# Side-chain changes in a minibinder against a bacterial cofactor biosynthesis protein

The target is a bacterial dinitrogenase iron-molybdenum cofactor biosynthesis domain-containing protein.

Target sequence: MKVAVTVWNNRISPLFDATRTLIILDIQHGVVNERYRVSIDCTSPFSRAANLSEMGINTLICGGVSDFFAKLIEARNIKIIPFVAGRVDEVIDAYLKNALGRKRFRMPGCGDGQSRKDRNRV

Starting binder sequence: NEEEEKEFLEFLEDLEQALEQLKILKKEGFDISTLVRIIKKAVRRVKEEFPKFSSDPRFARIVKEFKKLV

Backbone model:
């Protein structure tokens, strides 16, 4: 299983649409077997979605993403975990521990359209 | 408290980087309108999530730069 995270200056890229760098995790039985960096230097959303698919990406962890781009990626059976914020290493660790749902990893304001409801919110 | 300030500073860093990313996309000819709306929502949430910091001059500067893109 391959999980990609977007990278911009050691943080999850705030906007996926501008991202050129991914870290790929090859995960087997819940353990990271391999971790490596790749570039996606493509000029169109269709090319970028195809590149993700060709790399065998199963899940993409990213920041803000346009609805159009998200739909192209999802059409290729790639799960998106969008509107994530944080340092790449901390986000990866949280993903592996099933802790990405914590508020500290949420981009502020993204809840309107991607509504995440904290338990006990008033 | 220290944790809220740390979260605010990290948010500011992400906003500055998002601003730079929007400038790059605009210069390359991409339609940034959907992404601008995403960032506007994030900016509005600062007053709700970081009320102590909503008048911070660093945040005000970023908002001013962001408005120039629209």
């Amino acid at each position: 299983m391959k999980v990609a995270v977007t990278v911009w200056n050691n943080r999850i890229s705030p906007l996926f649409d501008a991202t050129r760098t991914l870290i790929i995790l090859d995960i087997q039985h819940g353990v990271v077997n391999e971790r490596y960096r790749v570039s996606i230097d493509c000029t169109s959303p269709f090319s970028r979605a195809a590149n993700l698919s060709e790399m065998g990406i199963n899940t993409l962890i990213c920041g803000g993403v346009s609805d159009f781009f998200a739909k192209l990626i999802e059409a290729r059976n790639i799960k998106i975990i969008p509107f994530v914020a944080g340092r790449v290493d901390e986000v990866i660790d949280a993903y592996l521990k099933n802790a990405l749902g914590r508020k500290r990893f949420r981009m502020p304001g993204c809840g309107d359209g991607q509504s995440r409801k904290d338990r006990n919110r008033v | 408290n220290e944790e809220e300030e740390k979260e605010f500073l990290e948010f500011l860093e992400d906003l500055e980087q998002a601003l730079e990313q929007l400038k790059i996309l605009k210069k390359e000819g991409f339609d940034i309108s959907t992404l601008v709306r995403i960032i506007k929502k994030a900016v509005r949430r600062v007053k709700e999530e970081f009320p102590k910091f909503s008048s911070d001059p660093r945040f005000a500067r970023i908002v001013k730069e962001f408005k120039k893109l629209v």

However plausible they seem, the structures and binding effects described here are computed predictions, not measurements.

## Helix 1 and the target's loops

Step 1. Following A18R, the binder is predicted to hold the target less tightly than the starting design does. The alanine, in binder helix 1, rests against target L15. Arginine reaches instead to target P14 and M107, the binder shifts, and its Q21 and L22 lose their packing against L15. A long, charged side chain probably cannot fit where a methyl group meets this leucine. The alanine stays.

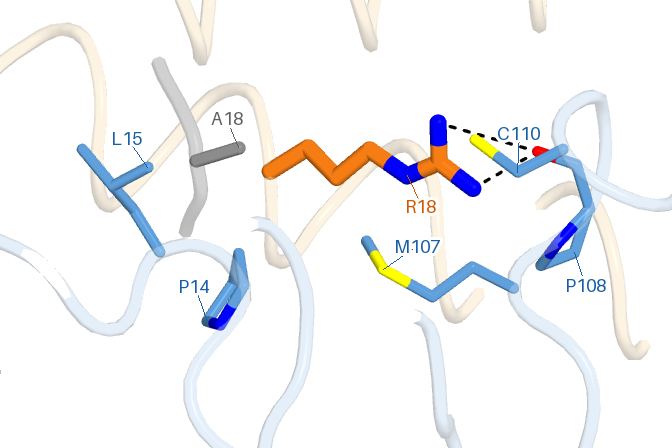
A18R is shown with the old side chain in gray, the new one in orange, and target P14, L15, M107, P108 and C110 in blue. Here and below, any dashes link polar atoms that lie close in one sampled model; the discussion ignores those that don't recur across predictions.

Step 2. Here F11W is examined. Predicted binding is essentially unaffected by it. The phenylalanine, earlier in helix 1, lies against target P108, and the larger indole extends that contact to target A85, R106 and M107. There seems to be room for a bigger ring but little reward for it, so F11 remains.

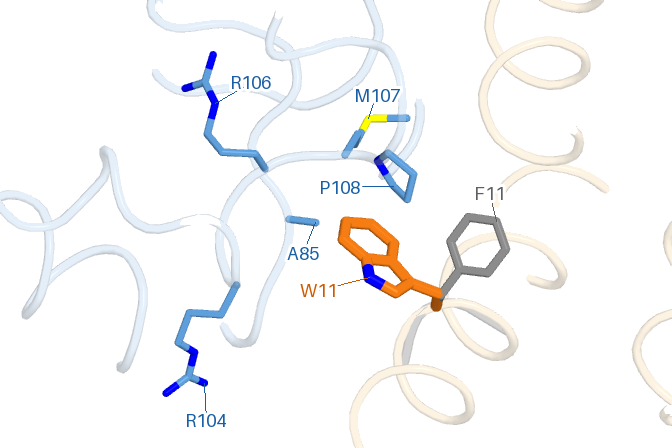
F11W is shown with target A85, R104, R106, M107 and P108.

Step 3. For L25F, the model expects binding to fall sharply. The leucine, late in helix 1, fits against target D17 and A18, whereas phenylalanine keeps only the latter. The binder moves, and its A18 and Q21 no longer nestle against target L15. The rigid ring may pry this part of the helix out of position. The starting design is still the running best.

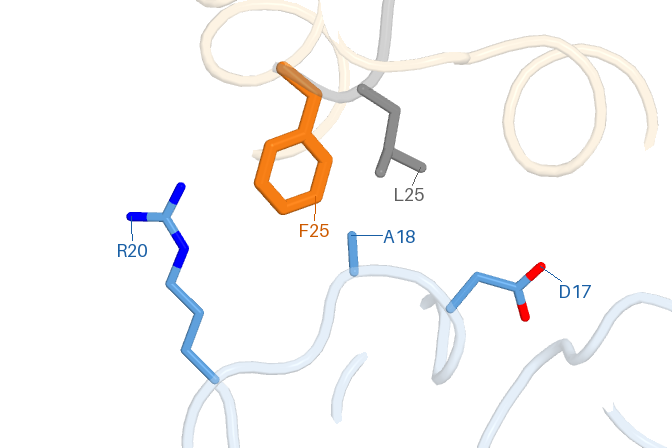
L25F is shown with target D17, A18 and R20.

## Helix 2 beside target P108

Step 4. R45G likely makes the design a tighter binder than the running best. The arginine, in helix 2, lies across target P108 and G109, which glycine only grazes. Meanwhile binder V46 gains contact with P108 and binder F11 with target A85, although binder E13 loses its packing with target R11. Glycine usually costs a helix some stability, but removing bulk here plausibly lets the neighbors settle closer to the target. R45G is carried forward.

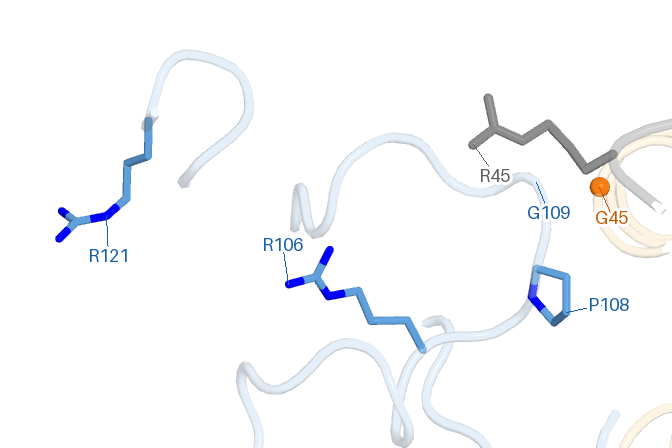
R45G is shown with target R106, P108, G109 and R121.

Step 5. A42Y, within the binding region of helix 2, has a neutral influence on predicted binding. Alanine touches target M107. Tyrosine also reaches target P108, while binder L35 loses contact with target S66. Gain and loss may cancel, and the mutation is not kept.

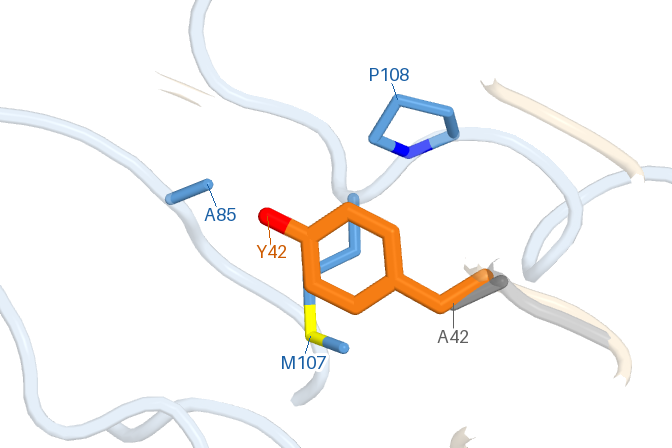
A42Y is shown with target A85, M107 and P108.

## The binding face of both helices

Step 6. Consider Q21Y with L25I, a pair in helix 1 that tends to worsen modelled binding. The glutamine sits among target W8, L15 and A18 and hydrogen-bonds to S13 and the L15 backbone. Tyrosine keeps those neighbors and the S13 bond and adds target P14, but its backbone bond goes to target A18 instead. Isoleucine at 25 loses target D17.

The binder shifts, and its A18 and L22 come away from target L15. As in steps 1 and 3, disturbed packing around that leucine is a plausible cause, though neither mutation can be blamed alone. Both are dropped.

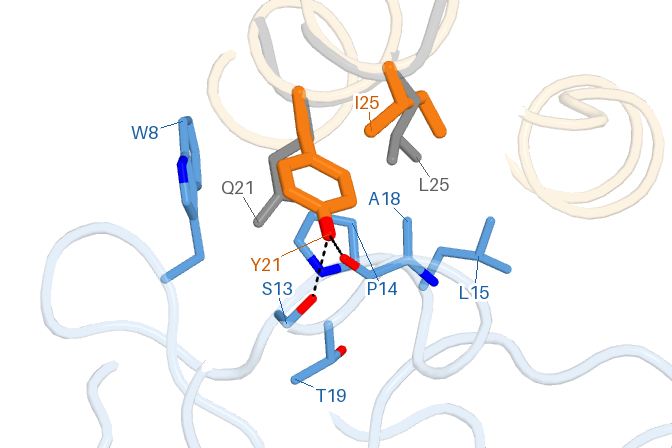
Q21Y and L25I are shown with the old binder laid onto the new pose, beside target W8, S13, P14, L15, A18 and T19.

Step 7. Following G45F, the binder is expected to bind less tightly than the running best. Phenylalanine covers target P108 and G109, much as arginine does in the starting design. However, binder F11, I39 and E49 lose their contacts with target A85, L15 and P108, respectively. A charged chain and an aromatic ring both fare worse than glycine, which suggests that size is the obstacle. G45 stays.

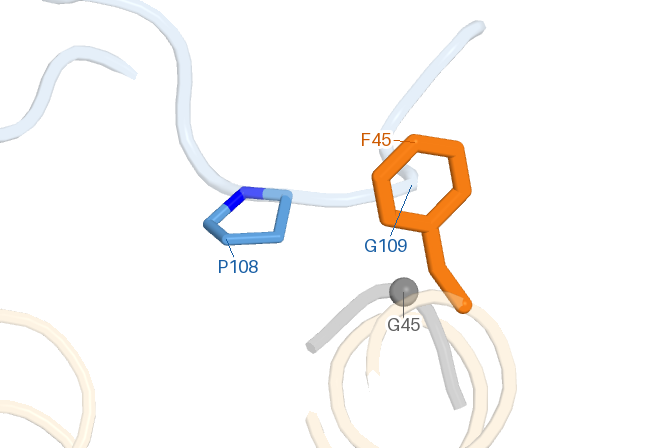
G45F is shown with target P108 and G109.

Step 8. Here Q17M and I39Q are examined together. Computed binding is about unchanged by them. In helix 1, methionine gives up the glutamine's hydrogen bonds to target W8 and N9 and lies along W8, N9, R11 and P14. In helix 2, glutamine at 39 touches target L15 as isoleucine does. Broader packing may make up for the lost bonds, but neither mutation is retained.

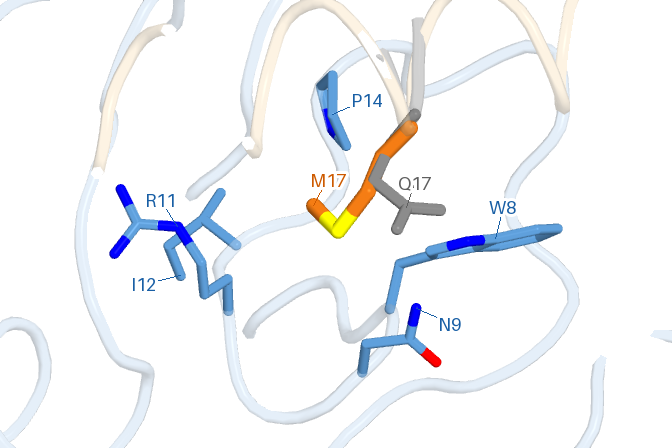
Q17M is shown with target W8, N9, R11, I12 and P14.

Step 9. For L22F, the model expects binding to fall. The helix 1 leucine sits snugly against target L15, while the larger phenylalanine hardly meets it. New contacts elsewhere, including binder I38 with target G64 and V65, do not compensate. The site appears to depend on shape as well as hydrophobicity, and L22 is kept.

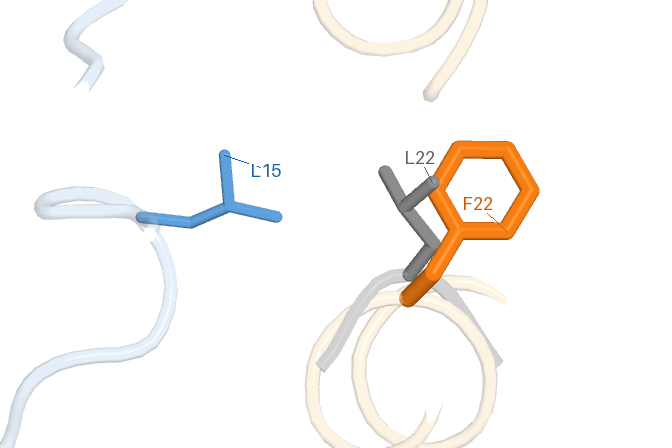
L22F is shown with target L15.

Step 10. A18D with E49N likely makes the design a far looser binder than the running best. Beforehand, binder A18 touches target L15, and E49 in helix 2 touches target P108. Afterward, the binder cannot be placed reliably, so there are no new contacts to interpret. Burying a carboxylate against leucine would be costly, in keeping with step 1, but this pair does not isolate A18D. Both mutations are discarded.

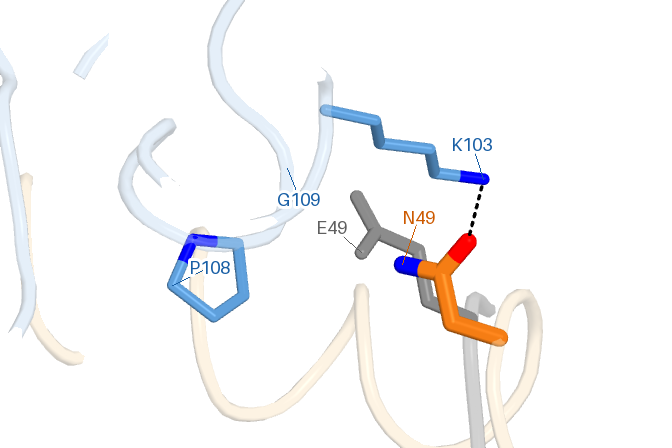
E49N is shown with target K103, P108 and G109.

## The edges of the interface

Step 11. E13W and E49K, at the margins of the binding region, together have a neutral influence on predicted binding. In helix 1, E13 only brushes target R11, and tryptophan merely skims N9 and R11. Lysine at 49 leaves target P108 for a glancing contact with target K103. Neither position seems engaged enough for these changes in size and charge to matter. The running best stands.

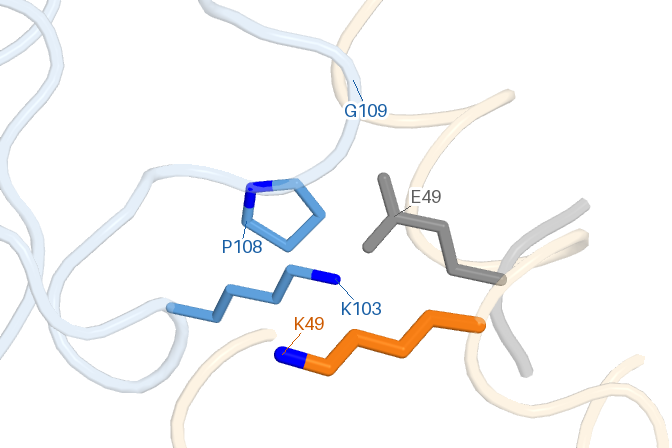
E49K is shown with target K103, P108 and G109.

Step 12. Consider Q17V, which tends to leave modelled binding alone. Valine cannot make the glutamine's hydrogen bonds to target W8 and N9, but it rests against W8 and P14, and binder D14 also gains contact with P14. Nonpolar contact with these rings apparently serves about as well as the polar bonds. Q17 remains.

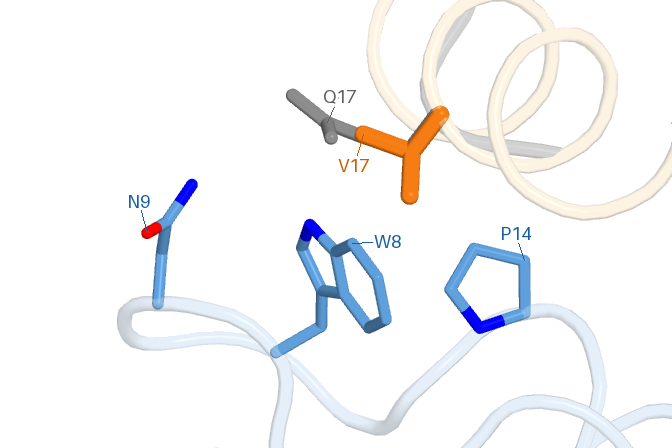
Q17V is shown with target W8, N9 and P14.

Step 13. Following N1S and T34Q, the binder is predicted to bind the target more tightly. Position 1, at the binder's tip, makes no lasting target contact as either residue. Early in helix 2, threonine at 34 touches only target S66. The longer glutamine keeps that contact and reaches target D67, hydrogen-bonding to both its backbone and its side chain.

An amide can both donate and accept hydrogen bonds, which suits a carboxylate with an accessible backbone beside it. The contacts point toward T34Q, although no variant separates it from N1S. Both join R45G in the running best.

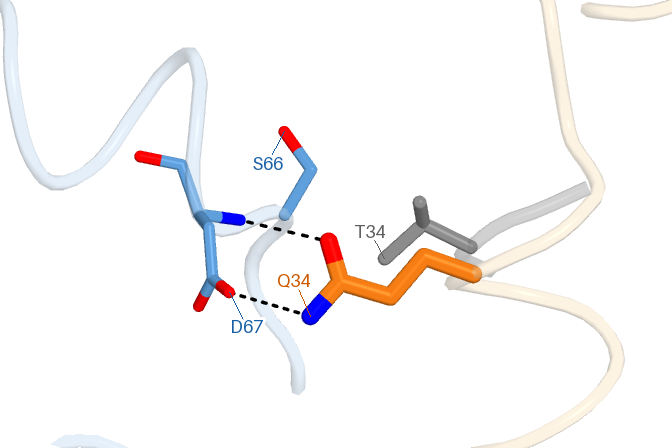
T34Q is shown with target S66 and D67.

## Along the target loop from K103 to G109

Step 14. Here F11Y and V70Q are examined. Predicted binding is largely unaffected by them. Tyrosine preserves the ring's contacts with target A85 and P108, and its hydroxyl bonds to the backbone of target R104 and R106. Binder position 70 has no steady contact before or after. The new bonds may only repay the cost of displacing water, and the pair is not adopted.

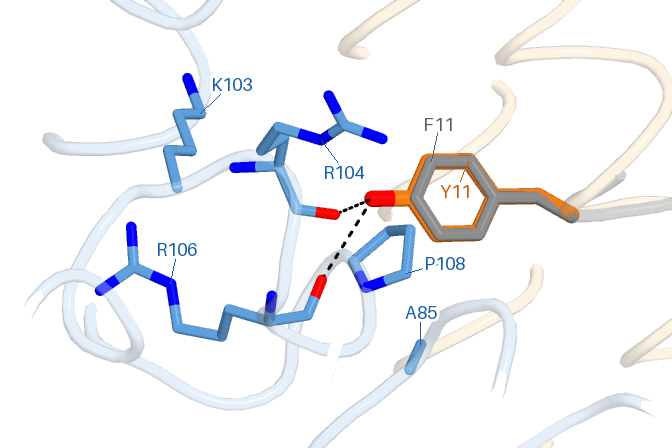
F11Y is shown with target A85, K103, R104, R106 and P108.

Step 15. For F11Y with A42S, the model expects binding to hold. Tyrosine again bonds to the backbone of target R104 and R106. Serine at 42 exchanges the alanine's contact with target M107 for a hydrogen bond to the P108 backbone. Added polar contacts along this loop again seem to bring no net gain, so the running best is unchanged.

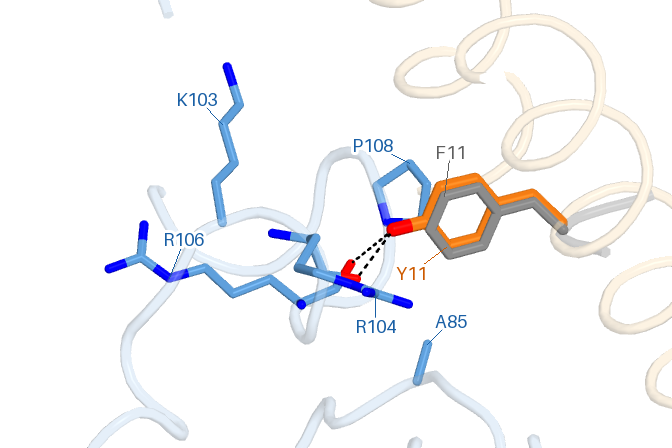
F11Y appears beside target A85, K103, R104, R106 and P108.

Step 16. E49S likely makes the binder neither tighter nor looser than the running best. Glutamate leans on target P108, while the short serine has no persistent target partner. That contact therefore appears dispensable, as step 11 also suggests. The mutation is not carried forward.

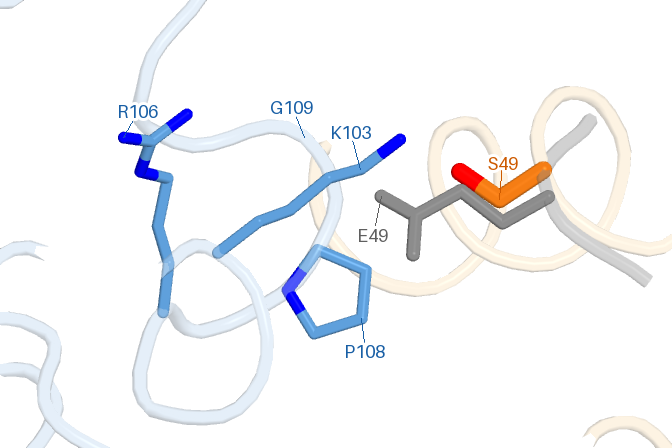
E49S is shown with target K103, R106, P108 and G109.

Step 17. F11Y and Q17T, within the binding region of helix 1, have a neutral influence on computed binding. Tyrosine adds the same backbone bonds to target R104 and R106. Threonine keeps the glutamine's contact with target W8 and P14 but loses its bonds to W8 and N9. The effects could offset each other, although earlier steps suggest that both positions are simply tolerant. Neither mutation is kept.

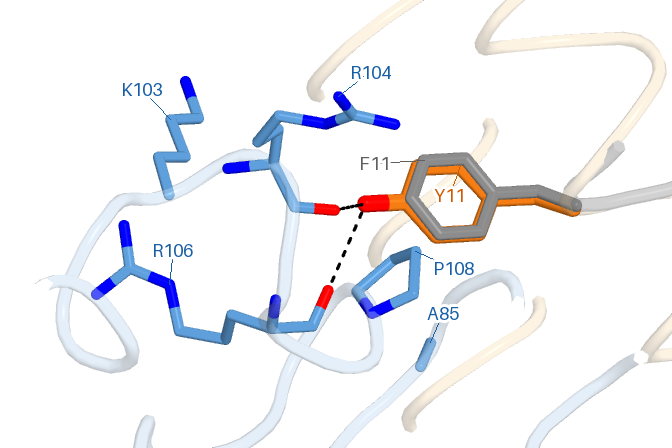
F11Y is drawn among target A85, K103, R104, R106 and P108.

## The interface as a whole

The best design overall comes from step 13 and carries N1S, T34Q and R45G. It is predicted to bind far better than the starting design, with a confidently modelled interface.

Final binder sequence: SEEEEKEFLEFLEDLEQALEQLKILKKEGFDISQLVRIIKKAVRGVKEEFPKFSSDPRFARIVKEFKKLV

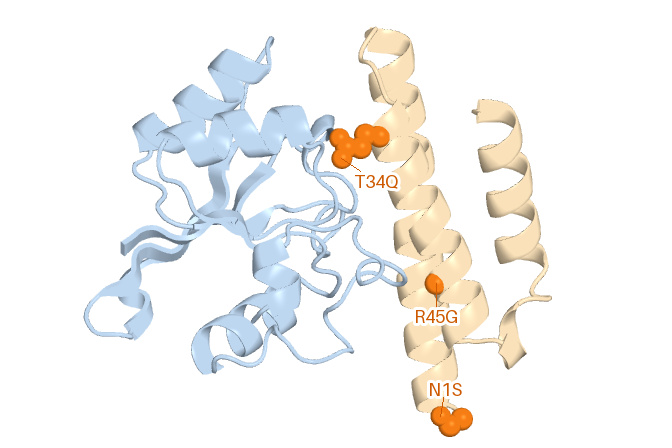
The final complex is shown with the target in pale blue, the binder in pale orange, and the side chains that differ from the start as orange spheres.

The predictions favor a binder that fits closely around target L15, using binder A18, Q21, L22, L35 and I39. They prefer a small alanine at 18 and leucine over phenylalanine at 22 and nearby 25. Glutamine at 21 supplies hydrogen bonds to target S13 and the L15 backbone, though its role is not tested alone.

Beside target P108, they favor an aromatic ring at binder position 11 and glycine at 45, which appears to let binder V46 close in. At target S66 and D67, they favor the longer polar reach of glutamine at 34, seen only alongside N1S. Binder positions 13, 17, 42 and 49 each tolerate some change without a predicted gain. The changes to avoid, on these predictions, are charge at 18, aromatic bulk at 22 or 25, a large side chain at 45, and anything that displaces the binder from target L15.